# Fitting a minibinder to bacterial PyrR

A protein surface that mixes oil and charge asks two things of a binder. Nonpolar groups have to be covered, while any charged or polar group that loses its water needs a new partner. The site considered here, on the bacterial bifunctional protein PyrR, posed that problem across helix, strand and loop, with leucines, valines and isoleucines lying among arginines and acidic residues.

The target sequence: MNMGEDKMAEAVEQLAGAIVEKYAGEKFALIGLRSRGDEVALRLKSQLEAKGVELDFGILDISLYRDDLNHLSANPKLQASEISFAVDGAKVILVDDVLFTGRTVRSAIDALMDYGRPAGVELAVLVDRGHRELPIEPNYVGISIETERLDDVVVHLKNTDGVDEILVHRAQS

The starting binder, 63 residues long: SEEERRERLEELVEKLREEMKNGRRPSFSDIAEFMMLMREVRLSGPERKAAEEVLDAVERFNQ

Computed backbone of the complex, before any changes:
């Protein structure tokens, strides 16, 4: 299954609309999670600013906080993050391309708290797999796709990958 | 305040435990708040054990 540039833009607009509805003039920070969540967040930021929203913007890199690569190095990924606003007391919306795993959740919170203590943290995802066995409900969803547990969902973004597309690879291949 | 955070953590532990036992998906914002409070608040005895069981469940559930 493959969805292209128009569907991608529709998904970003859906995220922007939902966030505007909830925050209605309240201040928040938008933080994209590398390596594709940052590009999604930049597109979302552009749409929010076009709607008159004022926000803080950052990029958070959590790759070395993840234990799935078996790296024990203390930290250089915080140097790749770009957060120049006060996190203490902020309402933060993290942005990612696809709903991530429990390890990524822990890693994201740990990485963010190195910068301060937010008042609250929400998650916006471009694609929600809609899978009953994925255990976390994101706060904002661009597009929902029905998948099976072992299916693979890949997001490609034009500036990172050369093309805008959402691919679903069925596990039985 | 610290007491308010402790009460909130205890409230979240019960909420998350019930949601997961009933097959419901906890919201990301509740899980995030729970994880932040777990770093900040000291629970004792049975309350600590219950909170750690939720943390283990979240991590297994979110593979």
């Amino acid at each position: 299954m493959n969805m292209g540039e128009d569907k991608m833009a529709e998904a970003v607009e859906q995220l922007a609309g939902a966030i505007v509805e909830k925050y209605a003039g309240e201040k928040f920070a938008l933080i994209g999670l590398r390596s594709r969540g940052d590009e999604v967040a930049l597109r979302l930021k552009s749409q929010l600013e076009a709607k008159g929203v004022e926000l803080d913007f950052g990029i958070l890199d959590i790759s070395l906080y993840r234990d799935d690569l078996n790296h024990l190095s203390a930290n250089p990924k915080l140097q790749a993050s770009e957060i120049s606003f006060a996190v203490d007391g902020a309402k933060v919306i993290l942005v990612d391309d696809v709903l991530f795993t429990g390890r990524t959740v822990r890693s994201a919170i740990d990485a963010l708290m190195d910068y301060g203590r937010p008042a609250g943290v929400e998650l916006a995802v471009l694609v929600d797999r809609g899978h009953r066995e994925l255990p976390i409900e994101p706060n904002y969803v661009g597009i929902s796709i029905e998948t099976e547990r072992l299916d693979d969902v890949v997001v490609h973004l034009k500036n990172t990958d050369g093309v805008d597309e959402i691919l679903v690879h069925r596990a039985q291949s | 305040s610290e007491e308010e955070r402790r009460e909130r953590l205890e409230e979240l532990v019960e909420k998350l435990r019930e949601e997961m036992k009933n097959g419901r998906r906890p919201s990301f914002s509740d899980i995030a708040e729970f994880m932040m409070l777990m770093r900040e608040v000291r629970l004792s005895g049975p309350e600590r054990k219950a909170a750690e069981e939720v943390l283990d469940a979240v991590e297994r559930f979110n593979q």

All the structures below, and every gain, loss or tie, were computed rather than measured. Each mutant was built on and compared with the best design up to that point, called the reference. Mutations were always in the binder, and residues numbered above 63 belong to the target.

## Mutant 1: positions 28 and 59

Phenylalanine 28 was changed to tyrosine, and glutamate 59 to glutamine. Phe28, on the binder's second helix, sat in a nonpolar pocket that included the target's Leu94, Val105, Leu123 and Ile136. Glu59, on the third helix, formed a salt bridge with Arg106.

The predicted outcome was a large loss of affinity, and the starting design remained the reference. No reliable bound structure emerged. Burying a hydroxyl or removing the salt bridge could have been responsible.

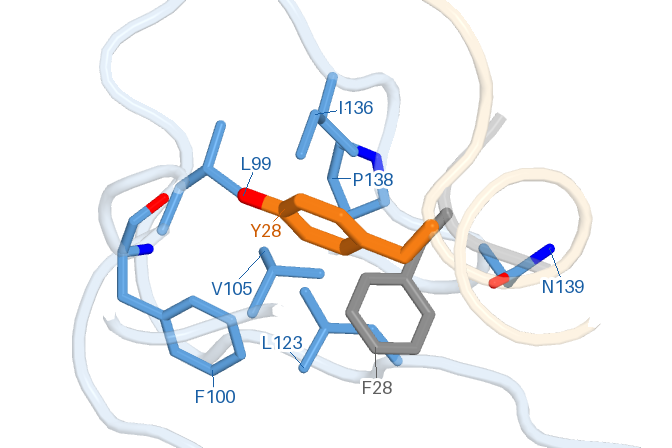
Phenylalanine 28 to tyrosine, overlaid on the reference pose near Val105, Leu123 and Ile136, with the old side chain gray, the new one orange and target residues blue. In every panel, a dashed line is a polar contact in that particular model; the discussion ignores those that don't recur across predictions.

## Mutant 2: position 26

Proline 26 became serine. This loop residue made a backbone hydrogen bond with the backbone of the target's Glu137.

The computed verdict was improved binding, and this mutant became the reference. Ser26 kept that bond and also paired with the backbone of Pro135, while the binder's Ser27 gained a hydrogen bond to Asn139. Proline lacks a backbone NH, so replacing it probably supplied a missing donor.

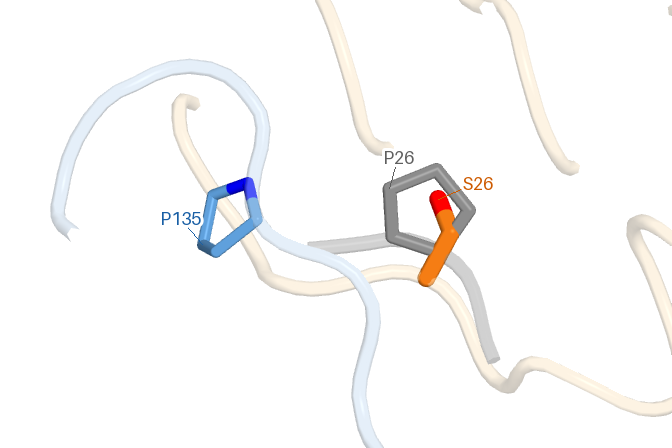
Proline 26 to serine, beside the target's Pro135.

## Mutant 3: positions 58 and 61

Valine 58 went to methionine, and phenylalanine 61 to tryptophan. Val58, on the third helix, had no lasting target contact, while Phe61, just beyond it, lay against the target loop from Glu133 to Ile136.

The target was predicted to be held more tightly, and both mutations joined the reference. Met58 reached Pro135, as did the binder's Met20, and Trp61 lay against Arg132, Leu134 and Pro135. Better coverage of this loop may have outweighed the loss of the binder's Arg25 salt bridge to Asp128, though neither mutation can be credited alone.

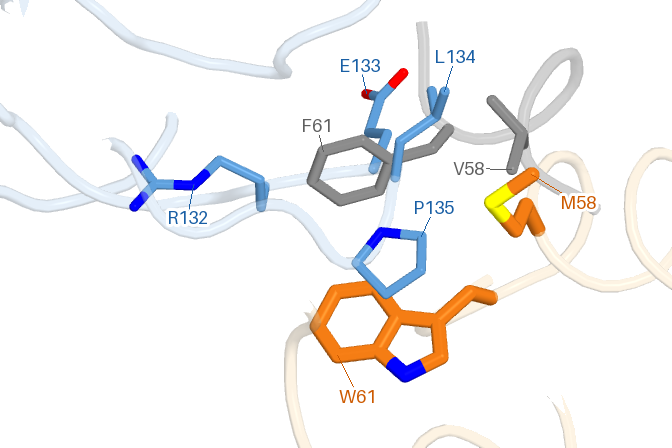
Valine 58 to methionine and phenylalanine 61 to tryptophan by target residues Arg132 to Pro135, with the earlier binder overlaid on the mutant's pose.

## Mutant 4: positions 25 and 26

Arginine 25 was changed to tryptophan, and serine 26 to tyrosine. Arg25 lay along Pro135 and Ile136 and formed a salt bridge with Glu137, close to the like charge of Arg132. Ser26 bonded through its backbone to Pro135 and Glu137.

Predicted affinity fell steeply, and the pair was dropped. Both rings touched Pro135 and the backbone bonds survived, but the binder's Met20 and Met58 lost contact with that proline. The bulky newcomers may have crowded them out.

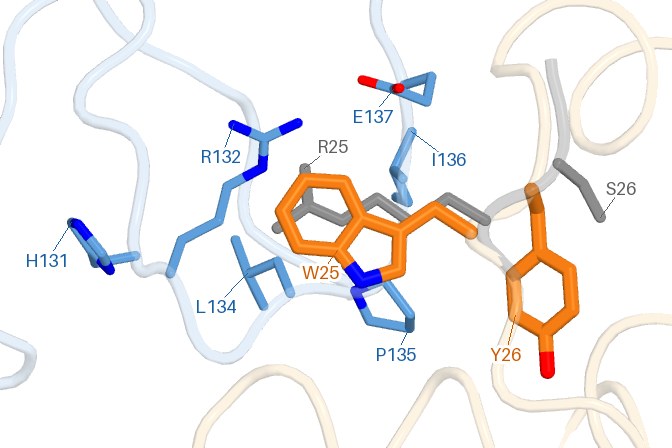
Arginine 25 to tryptophan and serine 26 to tyrosine, near the target's Arg132, Pro135, Ile136 and Glu137.

## Mutant 5: positions 24 and 26

Arginine 24 became tyrosine, and serine 26 became isoleucine. Arg24 only grazed Pro135 from the loop where Ser26 made its backbone bonds.

The modelled verdict was essentially no change, so the reference stood. Tyr24 stayed peripheral, and Ile26 bonded to Pro135 and Glu137 just as serine had. This suggested that the backbone mattered more than the hydroxyl at position 26.

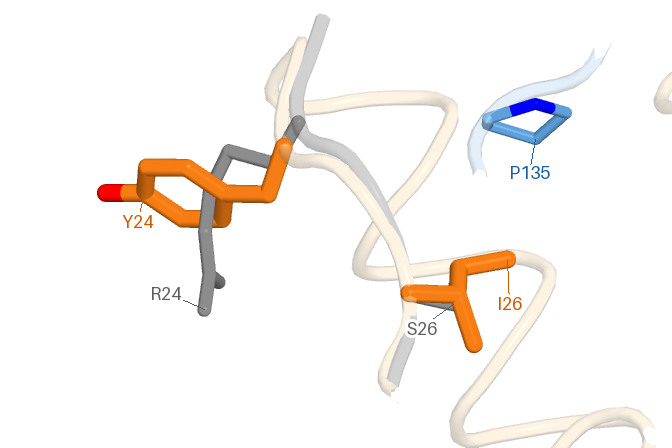
Arginine 24 to tyrosine and serine 26 to isoleucine, beside the target's Pro135.

## Mutant 6: position 40

Glutamate 40, on the second helix, was changed to alanine. It had rested against the target's Arg117 in a salt bridge.

The target was expected to be held about equally tightly, and the mutation was not kept. Ala40 hardly reached Arg117, and the binder's Met36 also lost touch with it. The bridge apparently added little, as often happens when water competes for the charges.

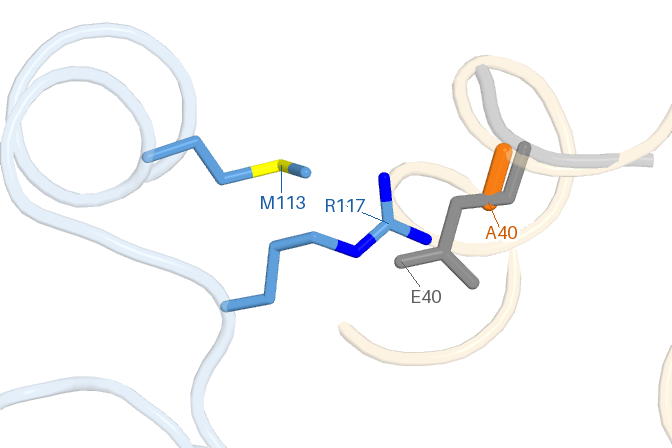
Glutamate 40 to alanine, with the target's Met113 and Arg117.

## Mutant 7: positions 20 and 59

Methionine 20 went to glutamine, and glutamate 59 to aspartate. Met20 reached Pro135 from the first helix. Glu59 formed salt bridges with Arg103 and Arg106, and its backbone also bonded to Arg103.

The prediction was a loss of affinity, which left the reference in place. Gln20 had no steady contact, and the shorter Asp59 kept only the Arg106 bridge. Reduced nonpolar cover, reduced reach or both could explain the decline.

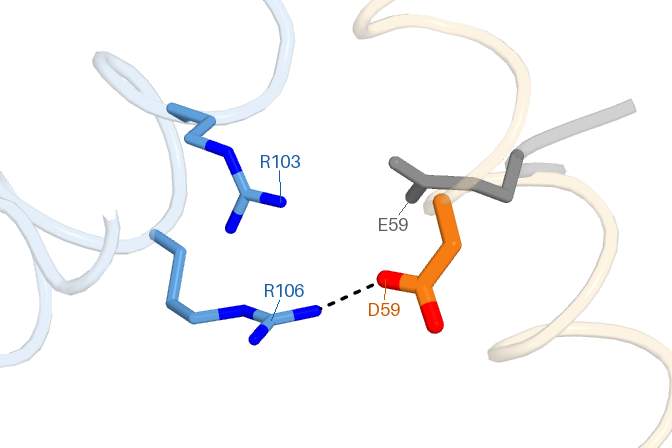
Glutamate 59 to aspartate, with the target's Arg103 and Arg106.

## Mutant 8: position 37

Leucine 37, a second-helix residue that just brushed Arg117, became valine.

Computed binding was about the same, and leucine stayed. Val37 was equally marginal, so shortening this side chain probably removed nothing the interface relied on.

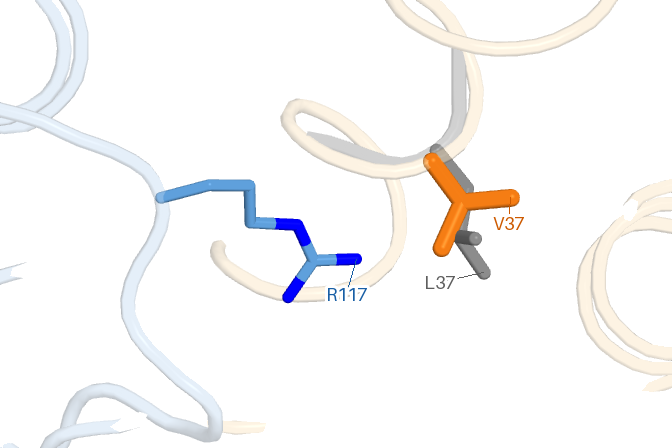
Leucine 37 to valine, near the target's Arg117.

## Mutant 9: position 35

Methionine 35 was changed to glutamate. It had extended from the second helix onto Arg106 and Ile109 of a target helix.

The target was predicted to be held far more weakly, and the mutant, which had no dependable bound pose, was discarded. Although Arg106 offered an opposite charge, a carboxylate here would probably have been pressed against nonpolar Ile109 and close to acidic Asp110.

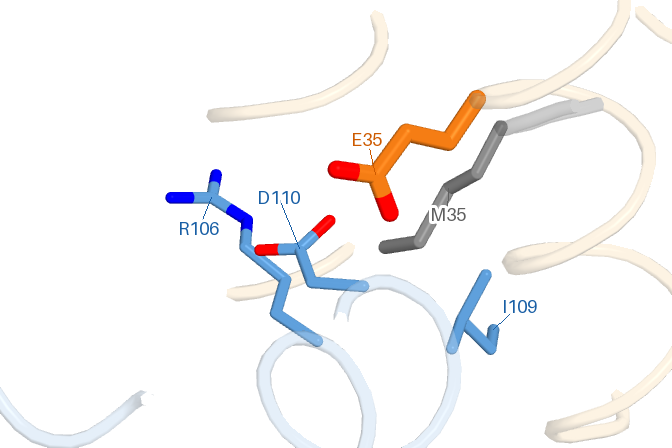
Methionine 35 to glutamate, overlaid on the reference pose by the target's Arg106, Ile109 and Asp110.

## Mutant 10: position 26

Serine 26, whose backbone paired with Pro135 and Glu137, became asparagine.

Predicted affinity hardly moved, and serine was retained. Asn26 preserved the pairing and leaned on Pro135, while the binder's Glu59 lost its backbone bond to Arg103. Again, position 26 seemed to work mainly through its backbone.

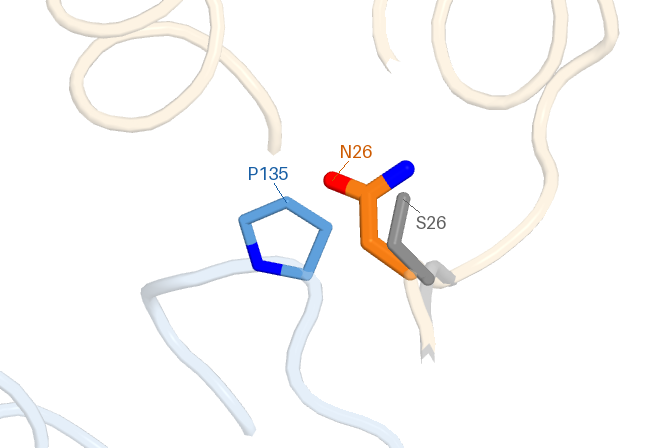
Serine 26 to asparagine, beside the target's Pro135.

## Mutant 11: positions 28 and 31

Phenylalanine 28 went to arginine, and isoleucine 31 to methionine. Phe28 occupied the pocket bounded by Leu94, Val105, Ile109, Val121 and Leu123, while Ile31, a helical turn away, touched Ile136.

The modelled verdict was severe impairment, and neither mutation was kept. No convincing complex was found. A charge in the nonpolar pocket seemed the likelier cause, but the effect of Met31 could not be separated.

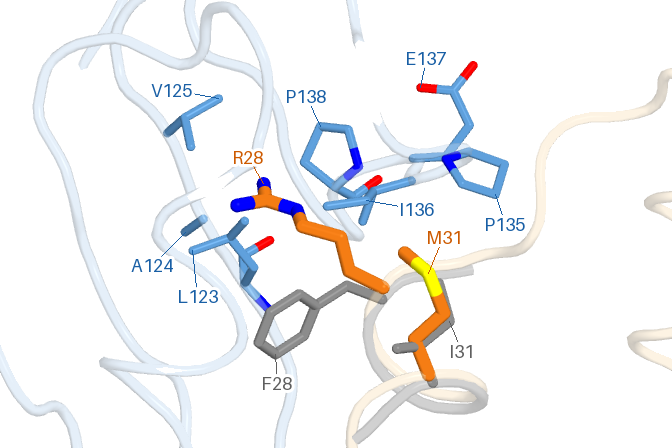
Phenylalanine 28 to arginine and isoleucine 31 to methionine, overlaid on the reference pose near the target's Leu123, Ile136 and Glu137.

## Mutant 12: position 37

Leucine 37, at the fringe of the interface near Arg117, was changed to phenylalanine.

The target was expected to be held more weakly, so the reference was unchanged. The ring still only skimmed Arg117. The binder's Ser27 lost its bond to Asn139, but that had also happened in mutant 6 without penalty, so the contacts did not explain the result.

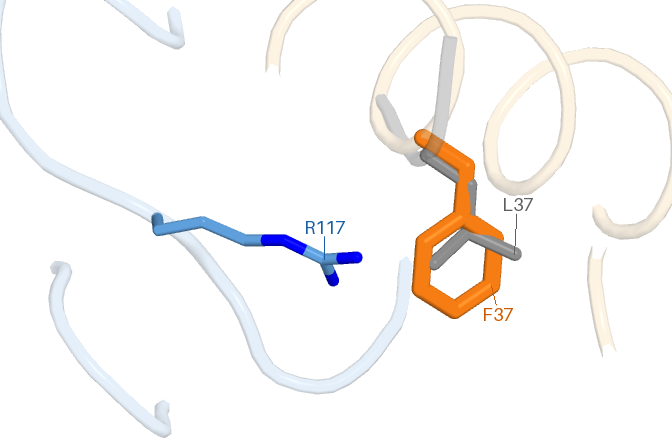
Leucine 37 to phenylalanine, near the target's Arg117.

## Mutant 13: positions 25 and 28

Arginine 25 became methionine, and phenylalanine 28 became alanine. Arg25 sat between its partner Glu137 and the repelling Arg132, and Phe28 filled the nonpolar pocket.

The prediction was little change in affinity, and the pair was not adopted. Met25 lay on Arg132 and Pro135, while Ala28 kept only its contact with Leu123 and its backbone bond to Glu137. Along the binder's second helix, Ala32 gained Val121, Met35 gained Met113, and Arg39 formed a salt bridge with Asp114. These contacts, or the removal of charge at position 25, may have offset the missing ring.

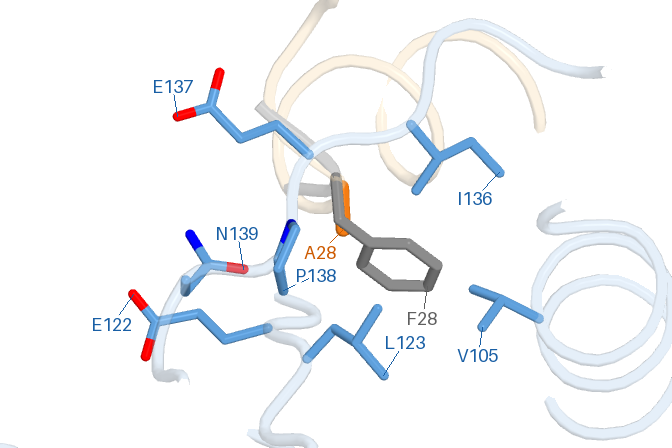
Phenylalanine 28 to alanine, among the target's Val105, Leu123, Ile136 and Glu137.

## Mutant 14: position 28

Phenylalanine 28, the pocket residue touching Leu94, Val105 and their neighbors, was changed to asparagine.

Computed binding was greatly impaired, and phenylalanine stayed. Asn28 touched Val121 and hydrogen-bonded to Asn139 and the Glu137 backbone, but it abandoned the rest of the pocket, and the binder's Ser26 lost its bond to Glu137. Since alanine had been tolerated alongside Met25, polarity may have mattered more than lost size.

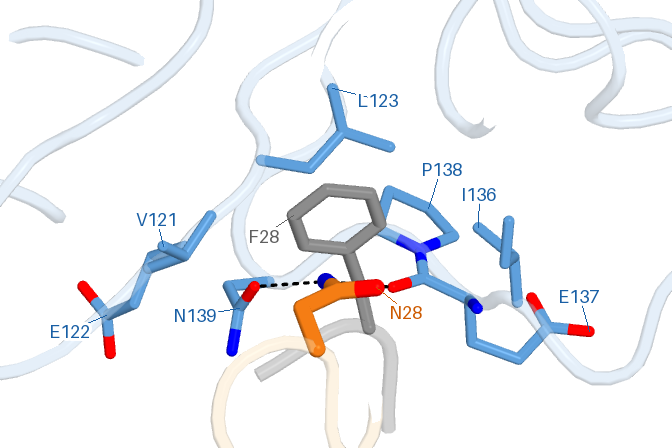
Phenylalanine 28 to asparagine, near the target's Val121, Leu123, Glu137 and Asn139.

## Mutant 15: position 20

Methionine 20, which rested on Pro135 from the first helix, became phenylalanine.

The target was predicted to be held about as tightly, and methionine was kept. Phe20 also covered Pro135, suggesting that either nonpolar side chain could do the job. The binder's Glu59 lost its backbone bond to Arg103 at no evident cost.

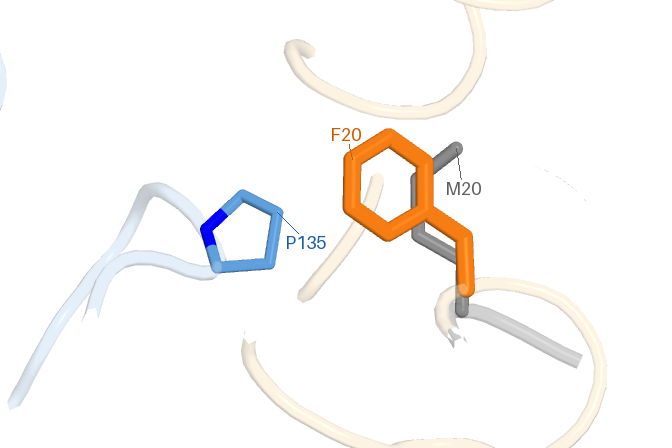
Methionine 20 to phenylalanine, beside the target's Pro135.

## Mutant 16: position 25

Arginine 25 was changed to leucine. It had run along Pro135 and Ile136, pairing with Glu137 while approaching Arg132.

The predicted outcome was a gain of affinity, and this mutant became the reference. Leu25 still touched Pro135, Ile136 and Glu137, and the binder's Ala32 gained contact with Val121. Relief from the repulsion of Arg132 probably outweighed the lost salt bridge, without the bulk that tryptophan had brought.

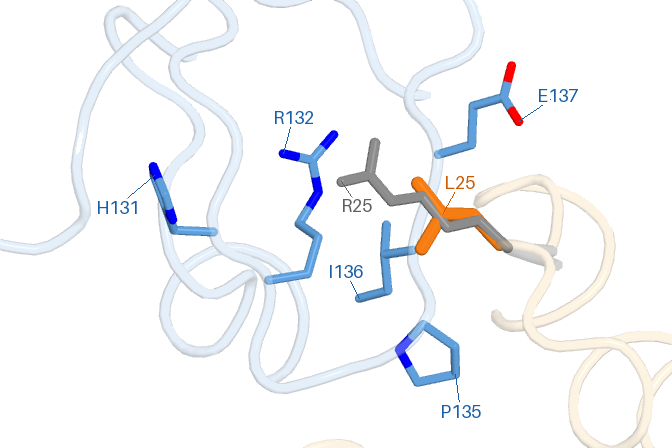
Arginine 25 to leucine, near the target's Arg132, Pro135, Ile136 and Glu137.

## Mutant 17: position 32

Alanine 32 became glutamate. Its methyl group had nestled against Ile109 and Val121 from the second helix.

The modelled verdict was a major impairment, with no credible bound pose, and alanine stayed. This snug, nonpolar spot probably offered neither room for a longer side chain nor a partner for its charge.

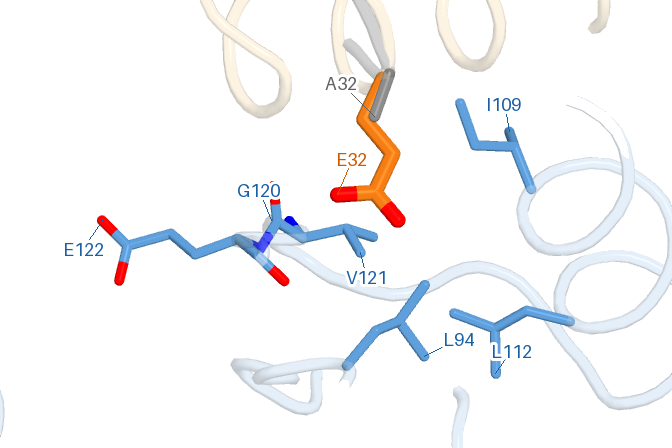
Alanine 32 to glutamate, overlaid on the reference pose near the target's Leu94, Ile109 and Val121.

## What the predictions favored

Mutant 16 was the best design overall, carrying arginine 25 to leucine, proline 26 to serine, valine 58 to methionine and phenylalanine 61 to tryptophan. It was predicted to bind far better than the starting design, with a confidently modelled interface.

Its sequence: SEEERRERLEELVEKLREEMKNGRLSSFSDIAEFMMLMREVRLSGPERKAAEEVLDAMERWNQ

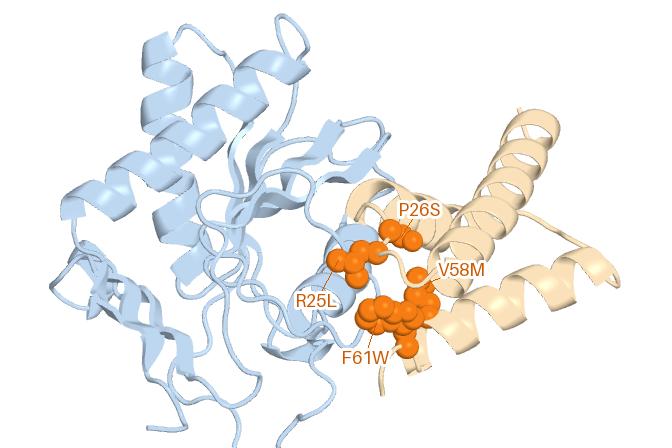
The whole final complex, with the target pale blue, the binder pale orange and the side chains that differ from the start as orange spheres.

The predictions favored a nonpolar face on the binder's second helix: Phe28 in the pocket around Leu94, Val105 and Leu123, a small Ala32 against Ile109 and Val121, and Met35 over Ile109, flanked by Ile31 and Met36. Every mutant with a polar or charged replacement at 28, 32 or 35 fared much worse, although the ring at 28 was dispensable in one paired change.

At the target's Pro135 loop, they favored a medium-sized, uncharged residue at binder position 25, a free backbone NH at 26, and nonpolar cover from 20, 58 and 61. Glu59 was worth keeping opposite Arg106, though it was never changed alone, whereas the Glu40 salt bridge appeared optional. The things to avoid were buried polar groups, positive charge beside the target's Arg132, proline at 26, large rings at 25 and 26 together, and phenylalanine at 37.